Nanobody design against glycine cleavage system H protein

The target was a bacterial H protein, the lipoyl-bearing carrier of the glycine cleavage system. Its binding site spanned several acidic strands, the adjoining loops and a largely nonpolar patch beside a helix.

Target sequence: MTILNDRLYAKSHEWIKFEDDGTAAIGISDFAQHAMGGIVFVELPEIGDLLEIGKGFAEVESVKSVADIYAPVGGMVREINEELLDSPELINKDPYGMWLVKLEAITEKGELLEAAVYEQVIETEEH

Starting nanobody: QVQLQESGGGLVQPGGSLRLSCAASGRTLDSDTMSWFRQAPGKEREFVATALRRGGRTFYADSVQGRFTVSRDNAKNTVYLQMNSLKPEDTAVYYCAIFEAGGIGGGLDYWGQGTQVTVSS

Here is the predicted structure of the unmutated complex.
Amino acid sequence: MTILNDRLYAKSHEWIKFEDDGTAAIGISDFAQHAMGGIVFVELPEIGDLLEIGKGFAEVESVKSVADIYAPVGGMVREINEELLDSPELINKDPYGMWLVKLEAITEKGELLEAAVYEQVIETEEH
Amino acid sequence: QVQLQESGGGLVQPGGSLRLSCAASGRTLDSDTMSWFRQAPGKEREFVATALRRGGRTFYADSVQGRFTVSRDNAKNTVYLQMNSLKPEDTAVYYCAIFEAGGIGGGLDYWGQGTQVTVSS
């Protein structure tokens, strides 16, 4: 399981990477894509949608699992990764490169974990 | 207690058609993803088709694309698999499953007991 130090994580396995221009990208961690298995479908929000902390804004599905993806921050969807509409399995291949959405106008932030703390979260999770 | 009951399996000649049904009790299906899987003797269970919970979208394994159609009737709490142009390779026990959405790793799944489909010349 790979965990990158250049971004923050939610306990629900989303990552968020803040950019210098005040925007942020959101995706799911390497642990999350392993837990999902082979991803066959991603449902993304629309550009302009407002995300609210703790509410599902996207959905990831494999043949054996359905997961809501929860917003780690409040903000407005500026961009969606349209590549995932055709090739959702790219999340399995590059979970940290294959962002789901990019946000602007970021408002409140939820509980965001540094990589070391997130590592403890995934070590304690069992099925 | 959620229960799934498959029906509609049987013996059919190559090129024939069958329609499988999966009736649910103990839960309404209108917010669940419904999938069909199959397992041939000596093989692992494999994905066939899904009716996603959002937007009525469907997704199919490459091996059945264009031949099988999944649909749901939420008023009857039932999902269907229409299987056309059947091939001997489609011979398997067919299972329906429902998947509650949850956080990653947190959703619940429910499975039926399966119905046998045999395609034999």

Nothing here was made or assayed, so all structures and binding effects are computed predictions. Residues are numbered sequentially along each chain, not by an antibody scheme.

At the start, the binder's CDR2 arginines R53 and R54 faced target acids E43, E59 and D68. In CDR3, G102 formed a backbone hydrogen bond with target D68, and I104 lay against target H13, I28, A32, M36, A67 and I69. Every change below was made in the binder, and each mutant was compared with the incumbent, the best design up to that point.

Mutant 1. G55→R in CDR2 with G102→R in CDR3 was predicted to diminish binding. G55 had made no steady contact, whereas G102 had paired its backbone with target D68. The mutant could not be placed reliably, so its contacts were unknown and neither arginine could be singled out. The starting design remained the incumbent.

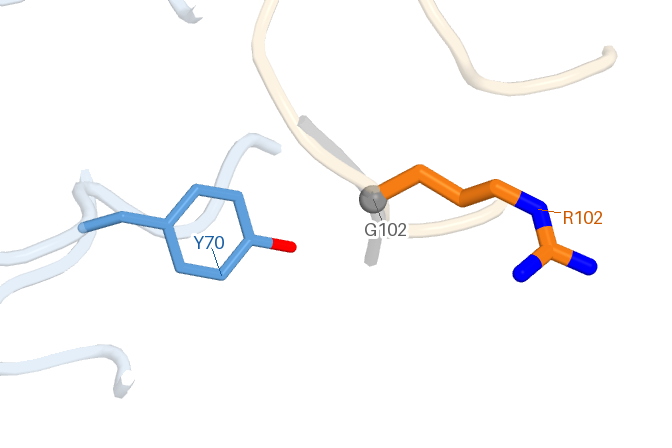
G102→R near target Y70, with the old side chain gray, the new one orange and target residues blue. Each close-up shows one of several predicted models, with close polar atoms joined by dashes; a bond that most other predictions lack is treated as absent in the text.

Mutant 2. With G102→R and G103→S, predicted affinity decreased. G103 had only grazed target A67, D68 and Y70, and again no dependable pose emerged. The change shared with mutant 1 suggested that a long side chain fitted poorly where CDR3 met the target's strand, though this was not isolated.

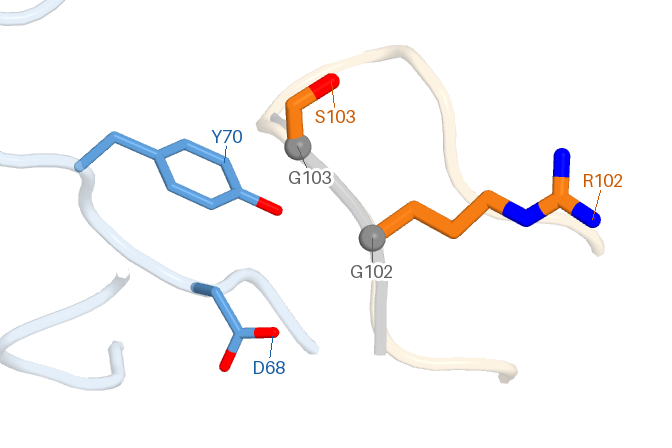
G102→R and G103→S beside target D68 and Y70.

Mutant 3. L52→F, R53→L, R57→Y and G102→T together were computed to be strongly unfavorable. Binder L52 and R57 had rested on target F41, and R53 had formed salt bridges with target E59 and D68. Removing two positive charges opposite an acidic surface may have hurt, as may branching at 102, but the pose was too uncertain to tell.

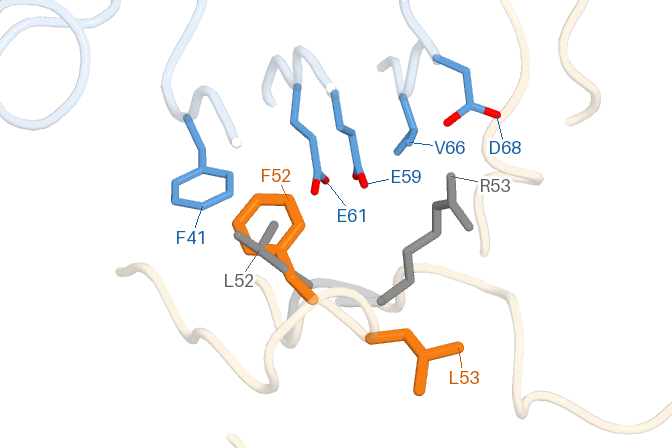
L52→F and R53→L, laid onto the earlier pose, with target F41, E59, E61, V66 and D68.

Mutant 4. G102→N alone was predicted to bind more weakly. Asparagine kept the backbone hydrogen bond to target D68, so the contacts did not explain the loss. Glycine may have suited this position because it takes little room and allows backbone angles that strain other residues.

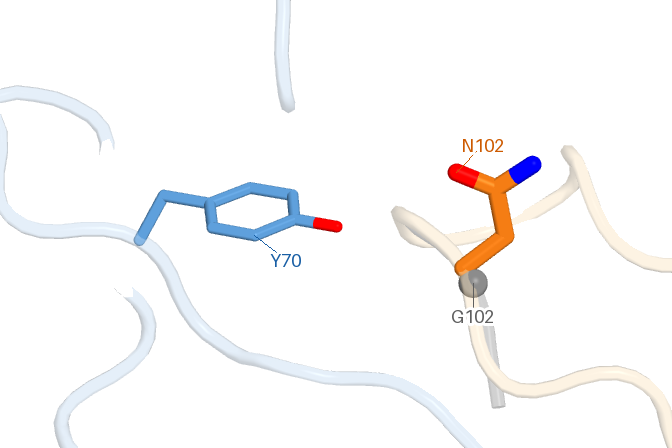
G102→N beside target Y70.

Mutant 5. L52→T and F59→G, both in CDR2, were predicted to boost binding. Leucine had packed against target F41 and E61; threonine instead hydrogen-bonded to target E43 and touched E59, a plausible use of a small hydroxyl among carboxylates. Glycine gave up phenylalanine's contact with target V40. In CDR1, T33 switched its hydrogen bond from target E61 to E59, and S35 took up E61. Binder R54 lost its bridge to target E59, and F47 left target V63. The pair became the incumbent, with the credit undivided.

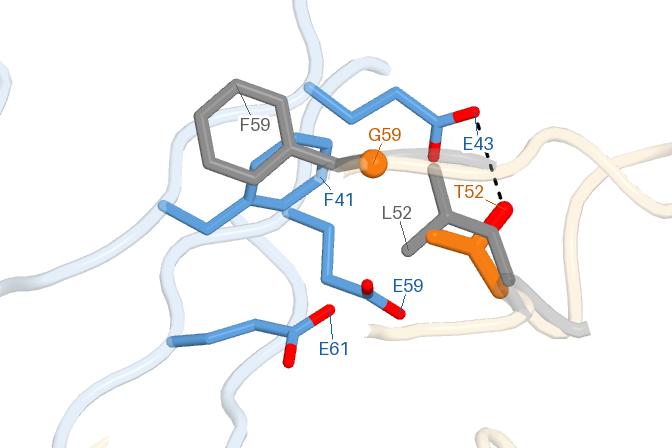
L52→T and F59→G with target F41, E43, E59 and E61, the old binder laid onto the new pose.

Mutant 6. With G55→R alone, predicted affinity increased greatly. Where glycine had offered nothing steady, arginine lay along target E43 and P45, formed a salt bridge with D49 and hydrogen-bonded to the backbone of target F57. Binder R54 and R57 lost their bridges to target E43, while R54 gained one to D68. Arginine's length and charge apparently let it reach another acid. This change was carried forward, and it cast further suspicion on G102→R in mutant 1, although the backgrounds differed.

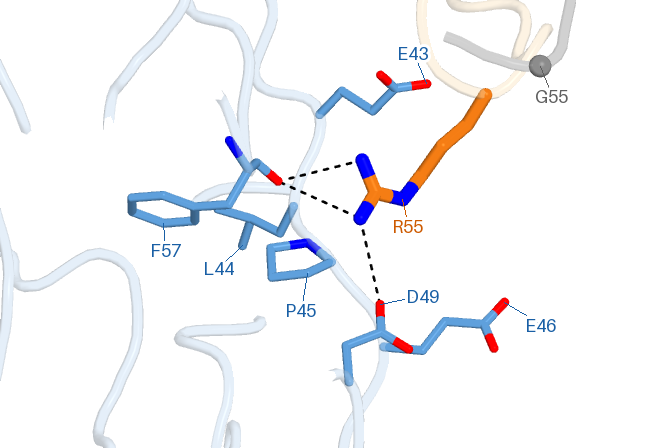
G55→R among target E43, L44, P45, E46, D49 and F57.

Mutant 7. T33→S, T52→Q, R55→V and E100→R were predicted to diminish binding sharply. Binder T33 and T52 had hydrogen-bonded to target E59 and E43, respectively, while E100 had scarcely met the target. No trustworthy pose was obtained. Valine could not have reproduced R55's salt bridge to target D49, making it a likely but unproven contributor.

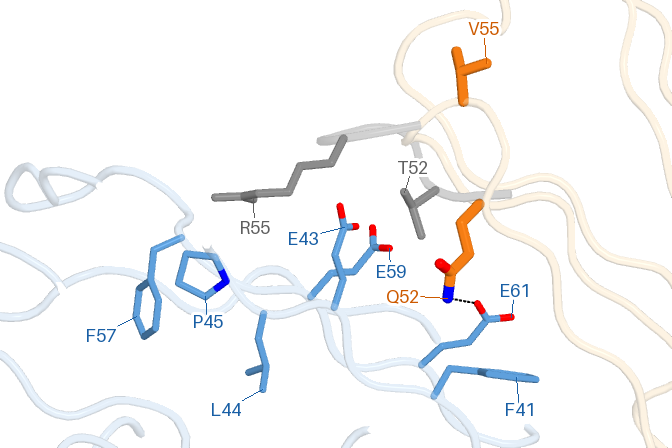
T52→Q and R55→V with target F41, E43, L44, P45, F57, E59 and E61.

Mutant 8. The combination R53→K, R54→K, F99→N and E100→Q was computed to be unfavorable. K53 preserved the bridges to target E59 and D68. K54 kept a hydrogen bond to the backbone of target G56 but lost the bridge to D68, so equal charge did not ensure equal contacts. In CDR3, N99 retained target V66 but not S65, and Q100 made no steady contact. Either the missing bridge or the missing ring could have mattered.

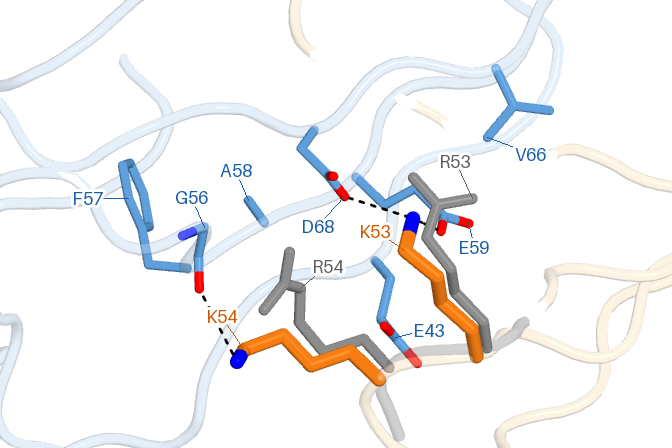
R54→K and R53→K with target E43, G56, F57, A58, E59, V66 and D68.

Mutant 9. Predicted affinity decreased steeply with T50→S, T52→H, R54→I and G103→I. The binder's two threonines had hydrogen-bonded to target E61 and E43 while packing on F41, and G103's backbone had bonded to target Y70. Isoleucine at 54 could offer no charge to target D68. With several polar contacts at risk and no reliable pose, the cause stayed unresolved.

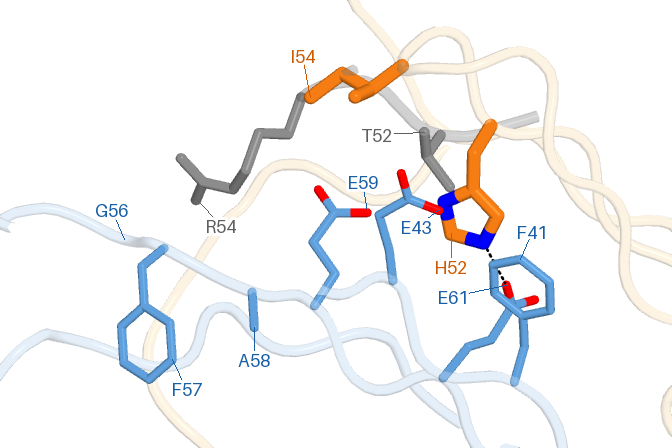
T52→H and R54→I with target F41, E43, G56, F57, A58, E59 and E61.

Mutant 10. The binder carrying G59→F and L108→K was predicted to bind much more weakly. The restored phenylalanine packed against target F41, which glycine had only brushed, and neither residue at 108 held a steady contact. The contacts therefore did not account for the result, and the added packing was no guide to predicted affinity.

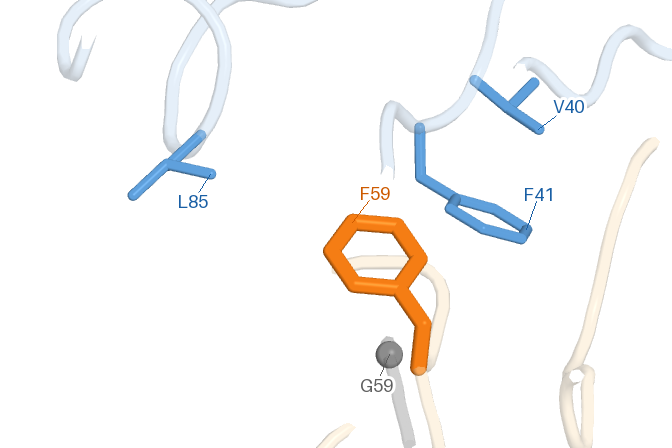
G59→F near target V40, F41 and L85.

Mutant 11. L29→F, R53→S, G103→S and D109→A were computed to be favorable. Position 29, in CDR1, stayed clear of the target, and 109 still only skimmed target K64. S53 surrendered the bridges to target E59 and D68, and S103 lost the backbone bond to Y70. Meanwhile, binder R54 gained a bridge to target E59, R55 a backbone bond to E43, and F99 contact with K64, although T33, T50 and T52 each lost some packing. Perhaps R54 had made R53 redundant. All four changes entered the incumbent, none individually credited.

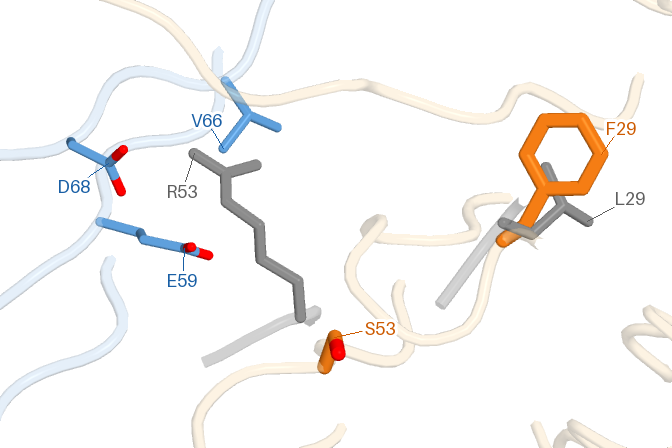
R53→S and L29→F, with target E59, V66 and D68.

Mutant 12. S35→G, G59→D, A101→M and G102→L were predicted to diminish binding severely. Glycine removed the hydroxyl that had bonded to target E61, and aspartate brought negative charge toward an acidic protein. Methionine and leucine added bulk where A101 had touched target V66 and G102 had paired with the backbones of V66 and D68. Any of these might have hurt; the mutant had no credible pose.

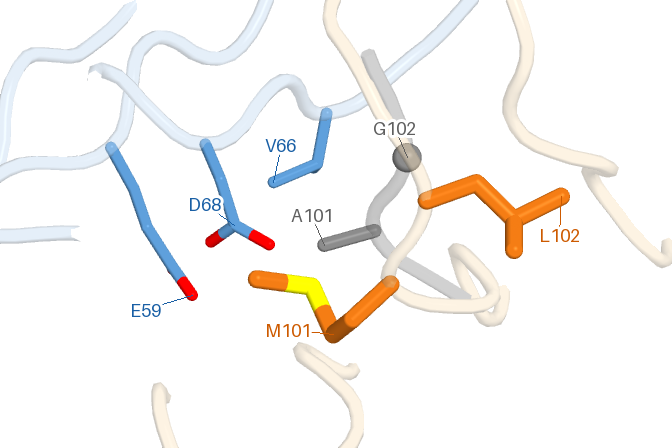
A101→M and G102→L, laid onto the earlier pose, with target E59, V66 and D68.

Mutant 13. With S35→K and I104→L, predicted affinity decreased markedly. Lysine replaced serine's hydrogen bond to target E61 with a salt bridge and reached the backbone of S62, while binder R54 lost its bridge to target E59. Leucine kept target H13 and A32 but traded M36, A67 and I69 for F31 and A35. Isoleucine's branching may have fitted the patch better, though the lysine could also have been responsible.

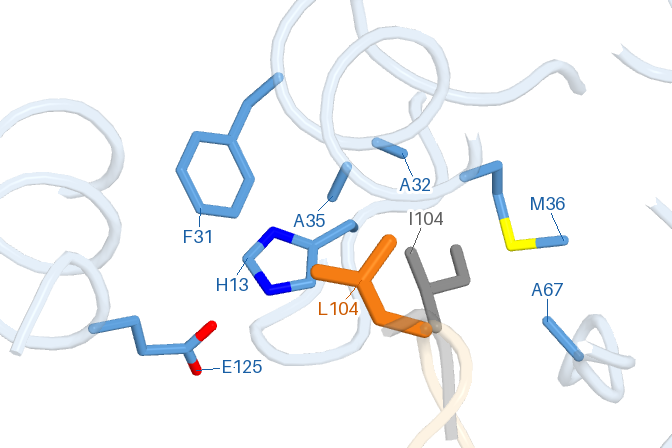
I104→L with target H13, F31, A32, A35, M36, A67 and E125.

Mutant 14. T50→H with F99→Q was computed to be highly unfavorable. Binder T50 had packed on target F41 and bonded to E61, and F99 had covered target E61, K64, S65 and V66. The mutant's placement was uncertain. As in mutant 8, an amide had replaced the ring, hinting that this surface preferred broad nonpolar cover.

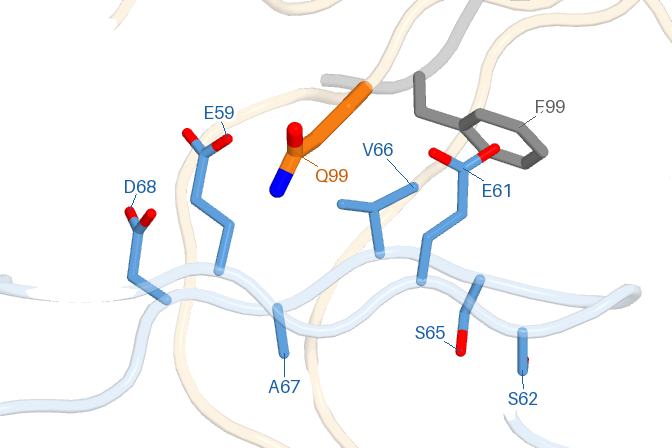
F99→Q with target E59, E61, S62, S65, V66, A67 and D68.

Mutant 15. I104→N by itself was predicted to weaken binding. Asparagine held on to target H13 but lost A32, M36, A67 and I69. This single change supported the inference that the patch needed a hydrophobic side chain, since a shorter, polar amide would leave it poorly filled.

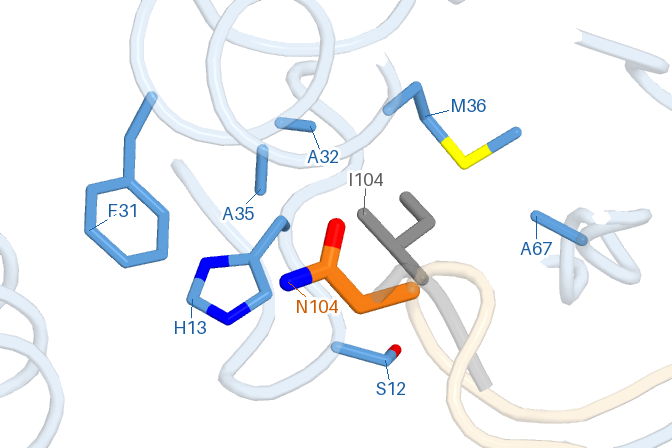
I104→N with target S12, H13, F31, A32, A35, M36 and A67.

Mutant 16. T52→L, R55→G, G59→F and A109→D, all returns to starting residues, were predicted to bind far more weakly. The pose shifted, with L52 on target V40, F41 and E61, F59 on target V40 and V63, and D109 out of steady contact. Binder T52's hydrogen bond to target E43 disappeared, as did all of R55's contacts and S35's bond to target E61. The new nonpolar packing apparently could not replace that polar network.

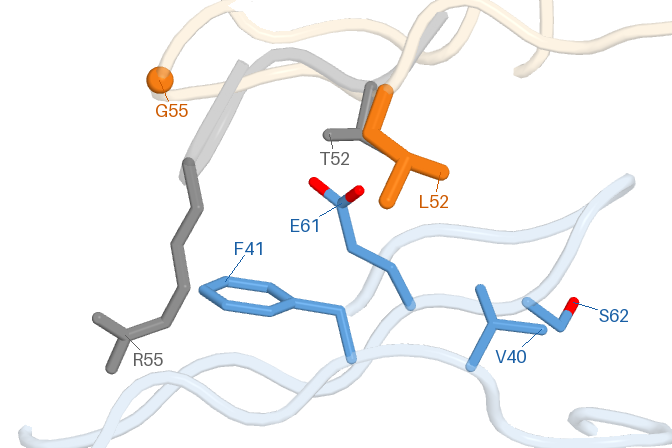
T52→L and R55→G with target V40, F41, E61 and S62, the old binder laid onto the new pose.

Mutant 17. T52→A with G102→L was computed to be unfavorable. Alanine lost the hydrogen bond to target E43 and made only glancing contact with F41. Leucine kept the backbone bond to target D68 but not that to V66, and binder R54 lost its bridge to target E59. Either change could have contributed.

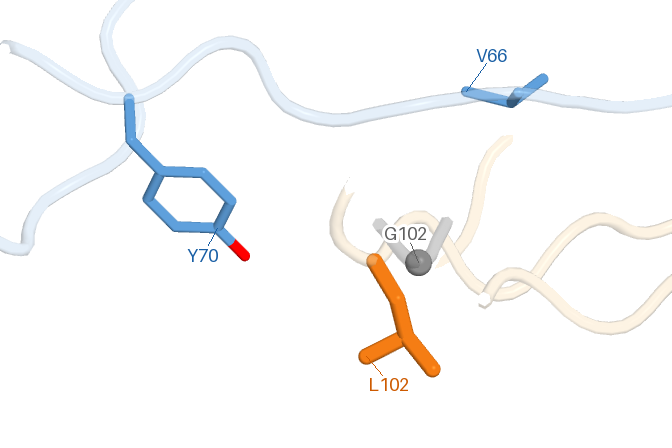
G102→L beside target V66 and Y70.

The best design overall was mutant 11, which carried L29→F, L52→T, R53→S, G55→R, F59→G, G103→S and D109→A. It was predicted to bind far more tightly than the start, and its interface was modelled with confidence.

Final nanobody: QVQLQESGGGLVQPGGSLRLSCAASGRTFDSDTMSWFRQAPGKEREFVATATSRRGRTGYADSVQGRFTVSRDNAKNTVYLQMNSLKPEDTAVYYCAIFEAGSIGGGLAYWGQGTQVTVSS

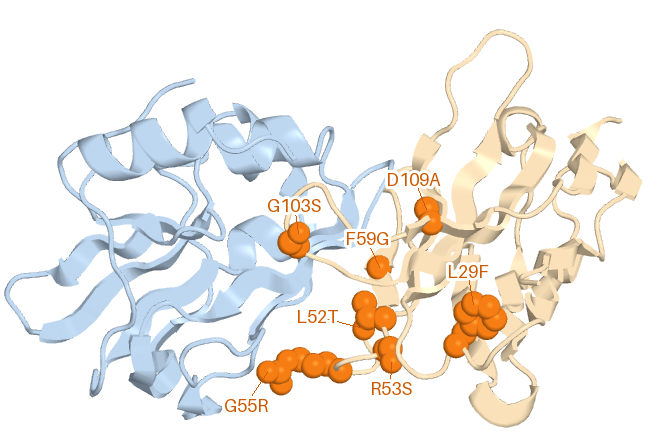
The final complex, with the target pale blue, the binder pale orange and side chains that differ from the start as orange spheres.

For this target, the predictions favored a binder that met the acids with well-placed arginines and small hydroxyls. The clearest case was R55, reaching target D49 across E43 and P45. Binder R54 engaged target E59 and D68, and R57 engaged E46, while R53 could be given up. Binder T52 hydrogen-bonded to target E43, and S35 and T50 to target E61.

In CDR3, the predictions favored glycine at 102 for backbone pairing with target V66 and D68, and isoleucine at 104 for the nonpolar patch. With less direct evidence, they also favored phenylalanine at 99 over target K64 to V66. They argued against any tested side chain at 102, a polar residue at 104 and loss of R55. Replacing T52 or R54 and restoring phenylalanine at 59 also looked best avoided, although those changes were only ever made in combination.